The target is a PIN domain-containing protein from Pseudomonadota.

Target sequence: MIALDTNILARFLLNNDAGQARAAAHLLAQKQTFTAPLSVMLELVWVLKVNGCAREEIAKGLRLLFGLSNFKPRQFEALCYALQWFEQGMDFGDALHLAQSTDEERFCTFDKPLGKLAKSLGAMPKVDVLRA

Starting binder sequence: PREELLKVMEGEPTLGEVQEHLNGVFDFLVDLIGKDMFKYADQFAAVVNTYAEYSGKADEAKTDEEARAVYTEYKAAMLAVMDSYLEAAAQ

Folding the sequences together gives this model.
């Protein structure tokens, strides 16, 4: 597999330089299998956010990438859960942290809004909000 | 824009020309659909996936007739993507 850096994926999705956008599309359309680590996927969400993409646009961009037959990001199952929770209002970093913790007994945090949202979504594992 | 795509698709490529013809159609659709990629994400993914499939098949072709058959199927697939895009754009 060939690992892709954040800037390749960002250029592909942002399409703000026609030459670079075509080059990125041609690369991702090759017969080779491409991947990206979770850290690149998290960075990509942040890059899209600082470039003015709304939550809905970021989610559509990630779903576009997941729909590419030759792109197989690392820990894809965790990414899919994180994306679902992100679409429902969870911060993407928090969603990834929770998705990567699915085999644990509990996820502990001081973040009351995260705990409330995770409970309402039925997210796993159970989120325990610690109190002072 | 459908008529423009049909113009881009004109011609019967030889074995040596088929990749160039695939690229011309691909570039047209990438430029068109990529203007609002997030709105047309499904169609854009279909453009990329279709090109990957048929570029691979074109690489395996060994005669002008095999290359032309690949291109005929590719054109049909990309016209289906164009029609999906036009239907979505009419919403």
């Amino acid at each position: 597999m060939i690992a892709l850096d954040t800037n390749i994926l960002a250029r592909f999705l942002l399409n703000n330089d026609a030459g670079q956008a075509r080059a990125a599309a041609h690369l991702l359309a090759q017969k080779q299998t491409f991947t990206a680590p979770l850290s690149v996927m998290l960075e990509l969400v942040w890059v899209l956010k600082v470039n003015g993409c709304a939550r809905e646009e970021i989610a559509k961009g990630l779903r576009l990438l997941f729909g590419l037959s030759n792109f197989k990001p690392r820990q894809f199952e965790a990414l899919c859960y994180a994306l679902q929770w992100f679409e429902q209002g969870m911060d993407f970093g928090d969603a990834l942290h929770l998705a990567q913790s699915t085999d644990e007994e509990r996820f502990c945090t001081f973040d009351k809004p995260l705990g409330k949202l995770a409970k309402s979504l039925g997210a796993m594992p159970k989120v325990d909000v610690l109190r002072a | 824009p459908r008529e423009e795509l049909l113009k881009v698709m004109e011609g019967e490529p030889t074995l040596g020309e088929v990749q160039e013809h695939l690229n011309g159609v691909f570039d047209f659709l990438v430029d068109l659909i990529g203007k609002d990629m997030f709105k047309y994400a499904d169609q854009f993914a279909a453009v990329v996936n279709t090109y990957a499939e048929y570029s691979g098949k074109a690489d395996e072709a060994k005669t002008d007739e095999e290359a032309r058959a690949v291109y005929t199927e590719y054109k049909a697939a990309m016209l289906a993507v164009m029609d999906s895009y036009l239907e979505a754009a009419a919403q």

All structures and binding outcomes here are computed predictions, and none has been measured.

Is the interaction with the target likely to be reinforced by Phe38Thr? In the starting binder, loop residue Phe38 rests against the target's Leu13, Cys53, Glu57 and Gly61.

No, it is likely undermined, and the starting design is kept. Thr38 reaches only Glu57, which suggests that a small, polar side chain covers this partly nonpolar patch poorly.

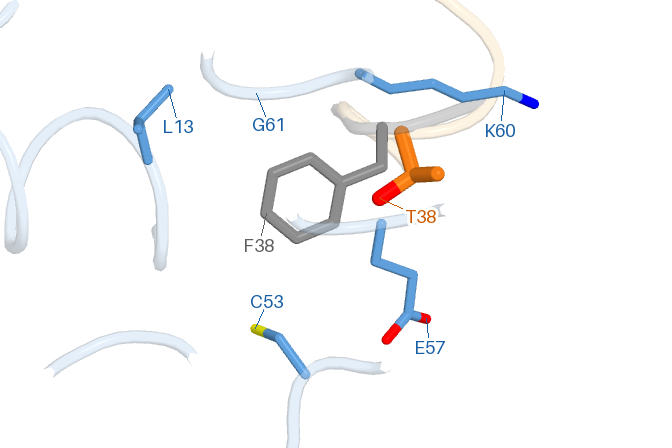
Phe38Thr, with the old side chain in gray, the new one in orange, and target residues Leu13, Cys53, Glu57, Lys60 and Gly61 in blue. Only one of the repeated predictions is pictured each time, with dashes for its possible hydrogen bonds; the description keeps to bonds found in a majority of the models.

Is Phe38Ile + Tyr51Gln harmful or helpful to the complex? Binder Phe38 covers the patch just described, while Tyr51, in helix 3, touches the target's Ala29.

Helpful, by prediction, and this mutant becomes the best design so far. Ile38 lies against target Glu57 and Lys60, Gln51 still touches Ala29, and binder Val48 gains target Leu28. Isoleucine may suit the hydrocarbon stems of those charged side chains, but neither edit can be credited separately.

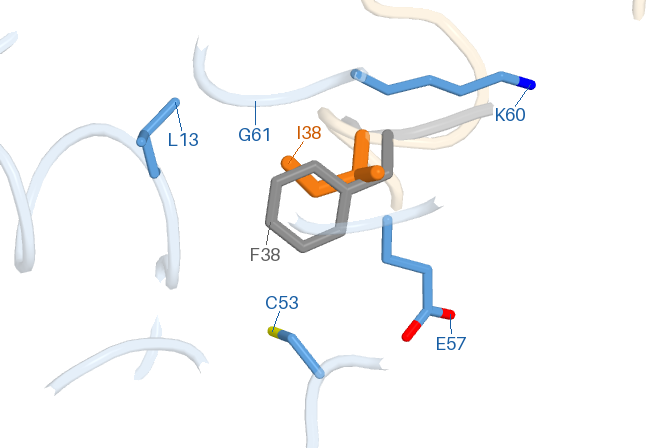
Phe38Ile beside target Leu13, Cys53, Glu57, Lys60 and Gly61.

Does Ala41Val + Asn49Gln help, hurt or make no difference? In binder helix 3, Ala41 touches target Leu64. Asn49 touches target Leu68 and hydrogen-bonds to the Gly67 and Ser69 backbones and the Ser69 side chain.

It is predicted to hurt badly, and both edits are dropped. Val41 keeps Leu64, but Gln49 only grazes Gly67 and Leu68, without hydrogen bonds. Binder Met37 also loses target Phe12, and binder Val48 loses Leu68. Glutamine's extra carbon may misplace the amide, though Val41 could share the blame.

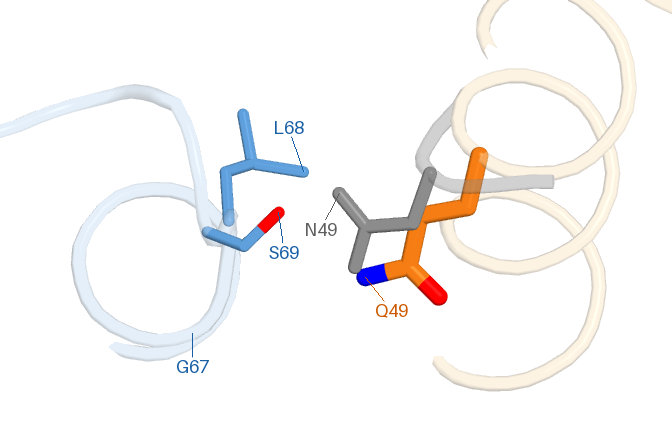
Asn49Gln beside target Gly67, Leu68 and Ser69.

Is the Phe26Asn mutant a poorer binder than the best design so far? Phe26, in binder helix 2, lies across the target's Ala25, His26 and Ala29.

Yes, it is predicted to be far poorer. Asn26 just brushes Ala29. Binder Asp27 loses its salt bridge to target Arg22, and target His26 trades its contact with binder Asn23 for new ones with Asp27, Val30 and Asp31. The ring probably seats the two helices together in a way a small amide cannot.

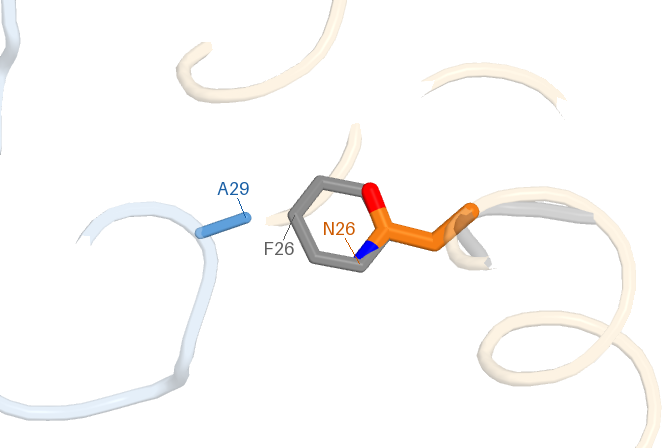
Phe26Asn near target Ala29, with the old binder laid onto the new pose.

Is Gly34Thr likely to reinforce the interaction? Gly34, in binder helix 2, hydrogen-bonds through its backbone to target Asn15.

No, it likely undermines it, so glycine stays. Thr34 keeps the same bond, and the contacts do not explain the loss. Glycine may allow a backbone shape that a branched residue strains.

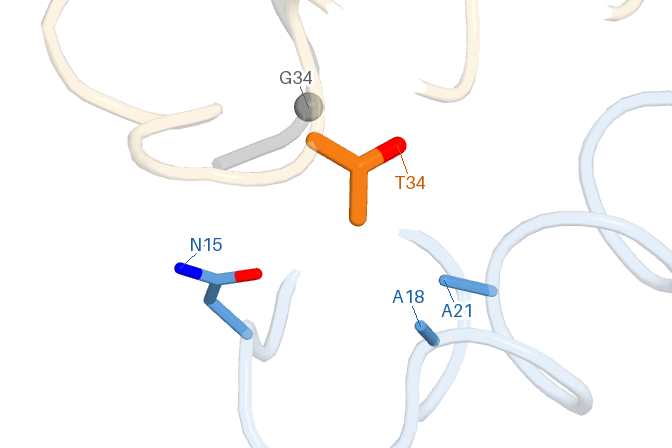
Gly34Thr beside target Asn15, Ala18 and Ala21.

Is Asn49Asp harmful or helpful to the complex? It puts an acid in place of the binder amide that bonds to target Gly67 and Ser69.

Harmful, as modelled. Asp49 still touches target Leu68 and bonds to Ser69, but the Gly67 bond is gone. Aspartate has asparagine's shape without its side-chain hydrogen donor, which the Gly67 backbone probably needs.

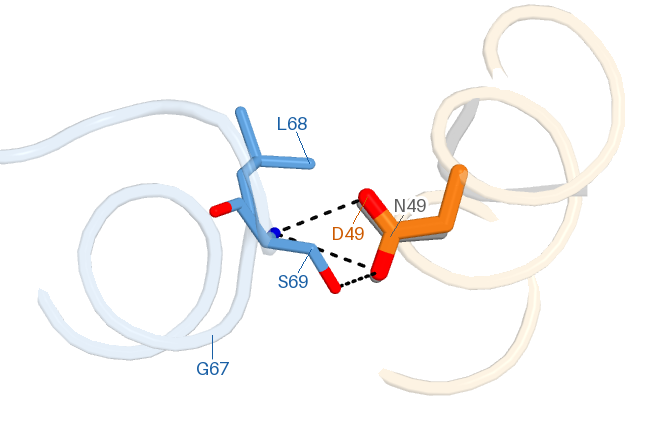
Asn49Asp beside target Gly67, Leu68 and Ser69.

How does Phe26Thr rate: does it help, hurt or change nothing? It removes the binder ring that spans target Ala25, His26 and Ala29.

It hurts greatly in the prediction. Thr26 hardly reaches His26, and a new contact between binder Val30 and target Arg22 does not compensate. Like asparagine, threonine seems too small and polar to cover this helix face.

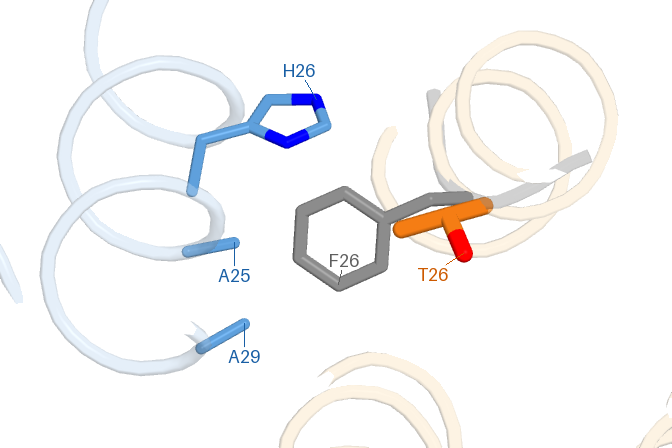
Phe26Thr facing target Ala25, His26 and Ala29.

Is the Ala45Leu mutant a poorer binder than the best design so far? Ala45, in binder helix 3, sits against target Leu64.

Yes, it is expected to bind less well. Leu45 meets target Gly67 and Leu68 instead of Leu64. Its bulk may crowd the target loop that binder Asn49 holds.

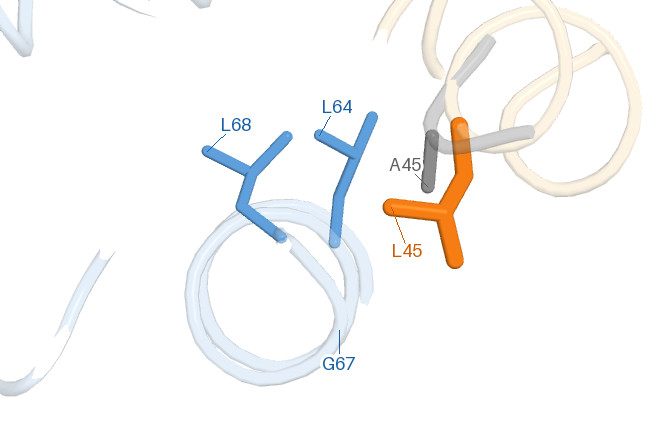
Ala45Leu beside target Leu64, Gly67 and Leu68.

Is the interaction likely to be reinforced by Asn49Thr? Binder Asn49 rests on target Leu68 while bonding to Gly67 and Ser69.

No, it is likely undermined severely. Thr49 makes only glancing contact with Leu68 and Ser69, and the hydrogen bonds vanish. Its hydroxyl presumably sits too close to its own backbone to reach the target loop.

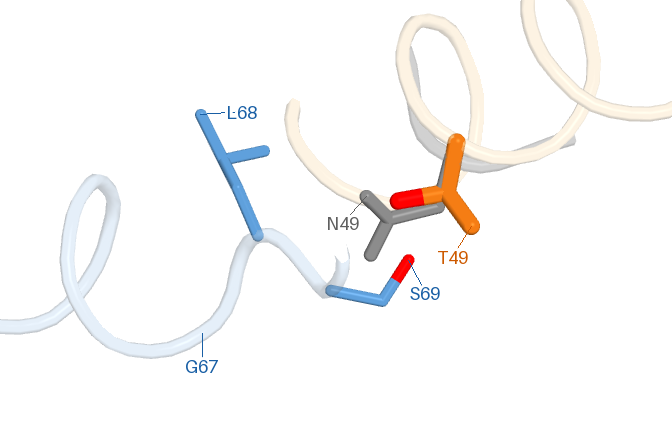
Asn49Thr beside target Gly67, Leu68 and Ser69.

Is Phe44Val harmful or helpful to the complex? Phe44, in binder helix 3, presses against the target's hydrophobic Phe12 and Leu64.

It is computed to be helpful, and Val44 joins Ile38 and Gln51 in the best design so far. Valine keeps both partners, while binder Met37 loses Leu64. The contacts offer no clear reason for the gain.

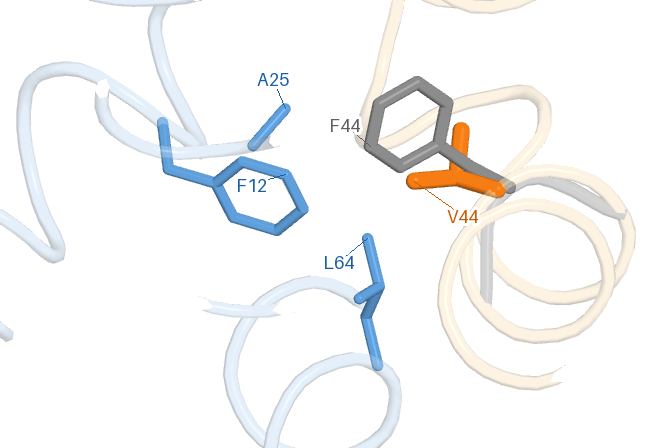
Phe44Val facing target Phe12, Ala25 and Leu64.

Does Val48Asp help, hurt or leave things level? Val48, in binder helix 3, nestles among target Phe12, Leu28, Ala29 and Leu68.

It is predicted to hurt a great deal. Asp48 retains Phe12 and Leu68 but loses Leu28 and Ala29. The likely cost is stripping water from a charged group in a nonpolar pocket that offers it no partner.

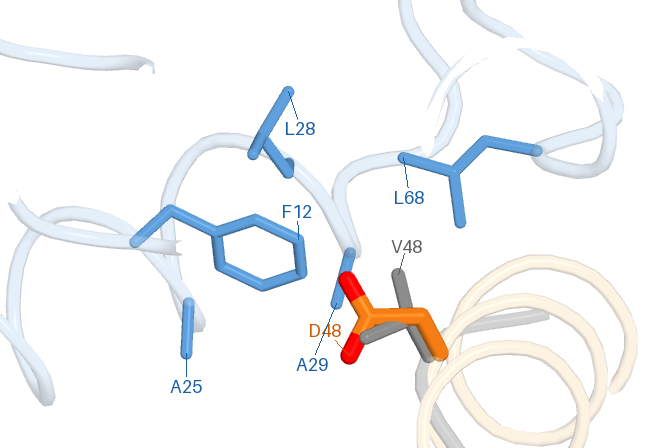
Val48Asp among target Phe12, Ala25, Leu28, Ala29 and Leu68.

Is the Asp27Leu + Ile38His mutant a poorer binder than the best design so far? Asp27, in binder helix 2, forms a salt bridge with target Arg22 and a hydrogen bond with His26. Binder Ile38 touches target Glu57 and Lys60.

Yes, its predicted binding is much poorer. Leu27 touches Arg22 but makes neither polar link, and His38 bonds to the Glu57 backbone while leaving Lys60. Binder Asn23 loses His26, although binder Met37 regains target Leu64. Losing the charge pair is a plausible cause, but the edits' effects cannot be separated.

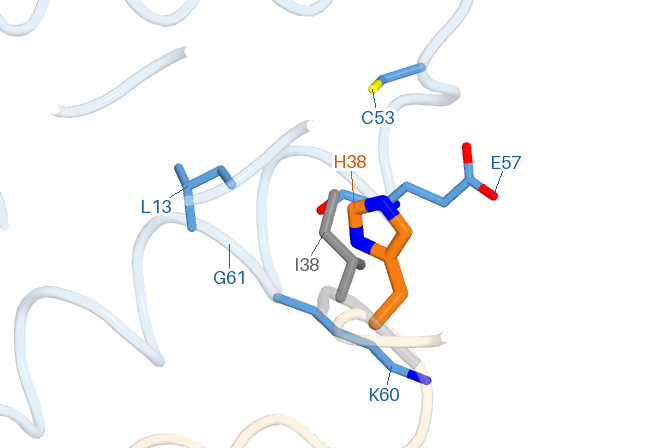
Ile38His beside target Leu13, Cys53, Glu57, Lys60 and Gly61.

Is Gly34His + Gln51Val likely to reinforce the interaction? Binder Gly34 makes its backbone bond to target Asn15, and binder Gln51 touches target Ala29.

No, the pair likely weakens it. His34 touches target Phe12 and Ala21 and bonds to the Phe12 backbone, while the Asn15 bond passes to binder Lys35. Val51 scarcely meets Ala29. Either the rearrangement around position 34 or the reduced cover of Ala29 could be responsible.

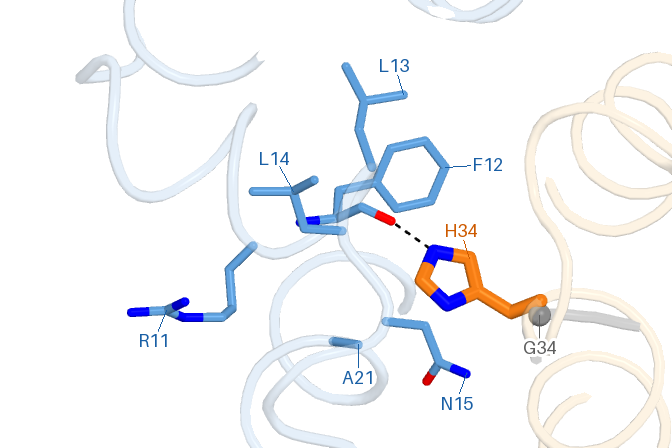
Gly34His near target Phe12, Asn15 and Ala21.

Is Asn49Asp harmful or helpful now that the binder carries Val44? Asn49 still touches target Leu68 and bonds to Gly67 and Ser69.

Harmful again, by prediction, so asparagine stays. Asp49 holds Ser69 but loses Gly67 and, this time, Leu68. The repeat supports the idea that the amide's hydrogen donor matters.

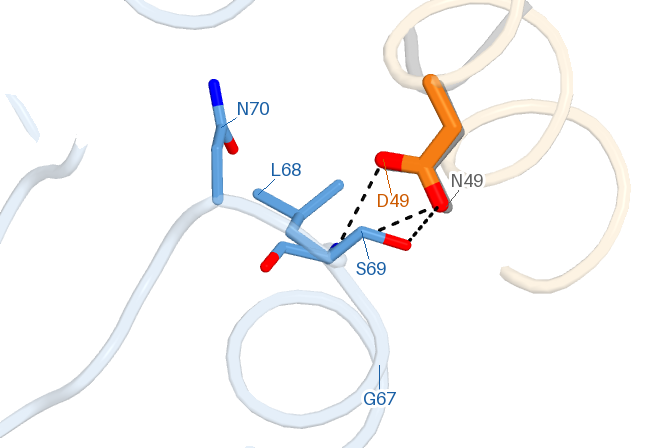
Asn49Asp beside target Gly67, Leu68, Ser69 and Asn70.

How does Met37Arg rate: helpful, hurtful or neutral? Met37, in the binder loop, leans on target Phe12 and Leu13.

Roughly neutral, as computed, and the edit is not kept. Arg37 touches target Phe12, Asn15 and Ala21 and bonds to the Phe12 and Ala21 backbones. It leaves Leu13, however, and binder Val30 loses target Ala25, so gains and losses may cancel.

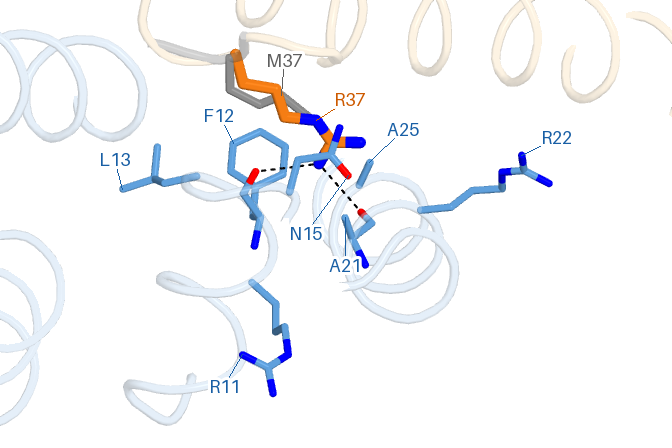
Met37Arg near target Phe12, Leu13, Asn15 and Ala21.

Is the Phe26Glu + Lys39Glu mutant a poorer binder than the best design so far? Binder Phe26 covers target Ala25, His26 and Ala29, whereas Lys39, in the binder loop, only skims target Lys60.

Yes, it is modelled as far poorer. Neither glutamate keeps a lasting contact with the target, and binder Asp27 loses its bond to His26. Binder Val30 and Asp59 do pick up target Arg22 and Lys31, respectively. The earlier edits at position 26 point to the missing ring, though Lys39Glu may contribute.

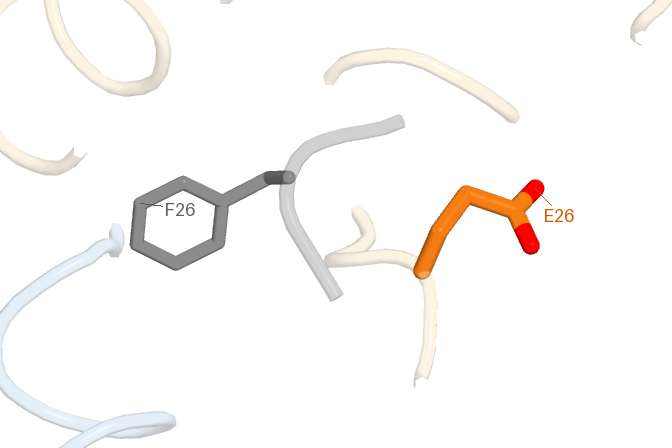
Phe26Glu, with the old binder laid onto the new pose and no target residue close enough to draw.

Is the interaction likely to be reinforced by Met37Ala? This shortens the binder side chain lying against target Phe12 and Leu13.

Yes, it is likely reinforced, and Ala37 enters the best design so far. Alanine touches only Leu13, so added contact is not the explanation. Unlike methionine or arginine, it has no long, flexible chain to immobilize, which may help.

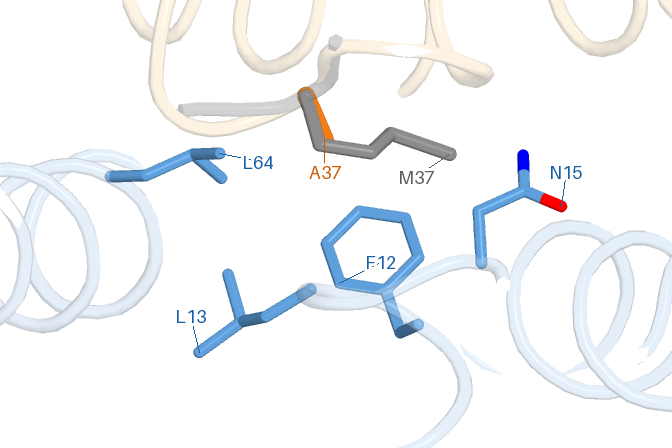
Met37Ala near target Phe12, Leu13, Asn15 and Leu64.

Is Val44Tyr harmful or helpful to the complex? Binder Val44 sits against target Phe12 and Leu64.

Neither: it is predicted to be roughly neutral, and valine stays. Tyr44 keeps both partners, and binder Ile38 gains target Gly61. A ring evidently fits in this version of the binder, so size alone is unlikely to explain valine's earlier advantage.

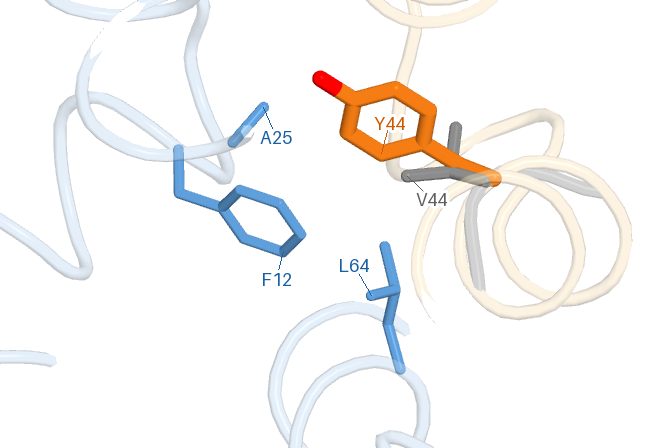
Val44Tyr facing target Phe12, Ala25 and Leu64.

The best design overall carries Met37Ala + Phe38Ile + Phe44Val + Tyr51Gln. It is predicted to bind far better than the start, and its interface is modelled with confidence.

Final binder sequence: PREELLKVMEGEPTLGEVQEHLNGVFDFLVDLIGKDAIKYADQVAAVVNTQAEYSGKADEAKTDEEARAVYTEYKAAMLAVMDSYLEAAAQ

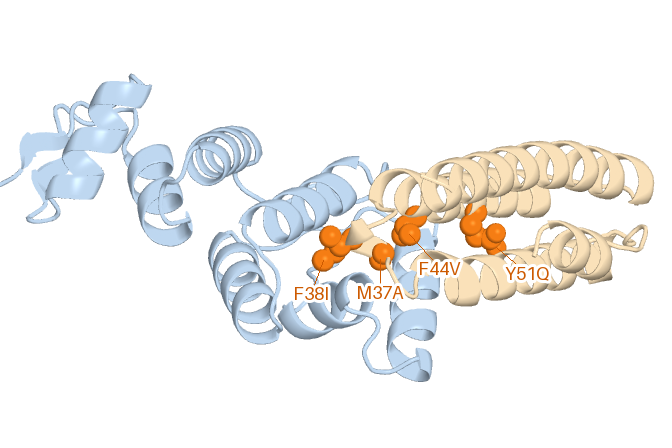
The final complex, with the target in pale blue, the binder in pale orange, and side chains that differ from the start as orange spheres.

For this target, the predictions favor a binder built around Phe26, Val48 and Asn49. Position 26 suits a broad nonpolar ring over target Ala25, His26 and Ala29. Position 48 suits a hydrophobic side chain among target Phe12, Leu28, Ala29 and Leu68. Position 49 suits an amide of asparagine's length, bonding to target Gly67 and Ser69. Alongside these, binder Asp27 and Asp31 pair with target Arg22, though neither is tested alone.

Elsewhere on the binder, the predictions favor glycine at 34, alanine at 37 and 45, and valine or tyrosine at 44, with Ile38 and Gln51 supported only as a pair. They argue against small polar residues at 26, a buried charge at 48, threonine at 34 or 38, leucine's bulk at 45, and replacements at 49 that give up its hydrogen bonds.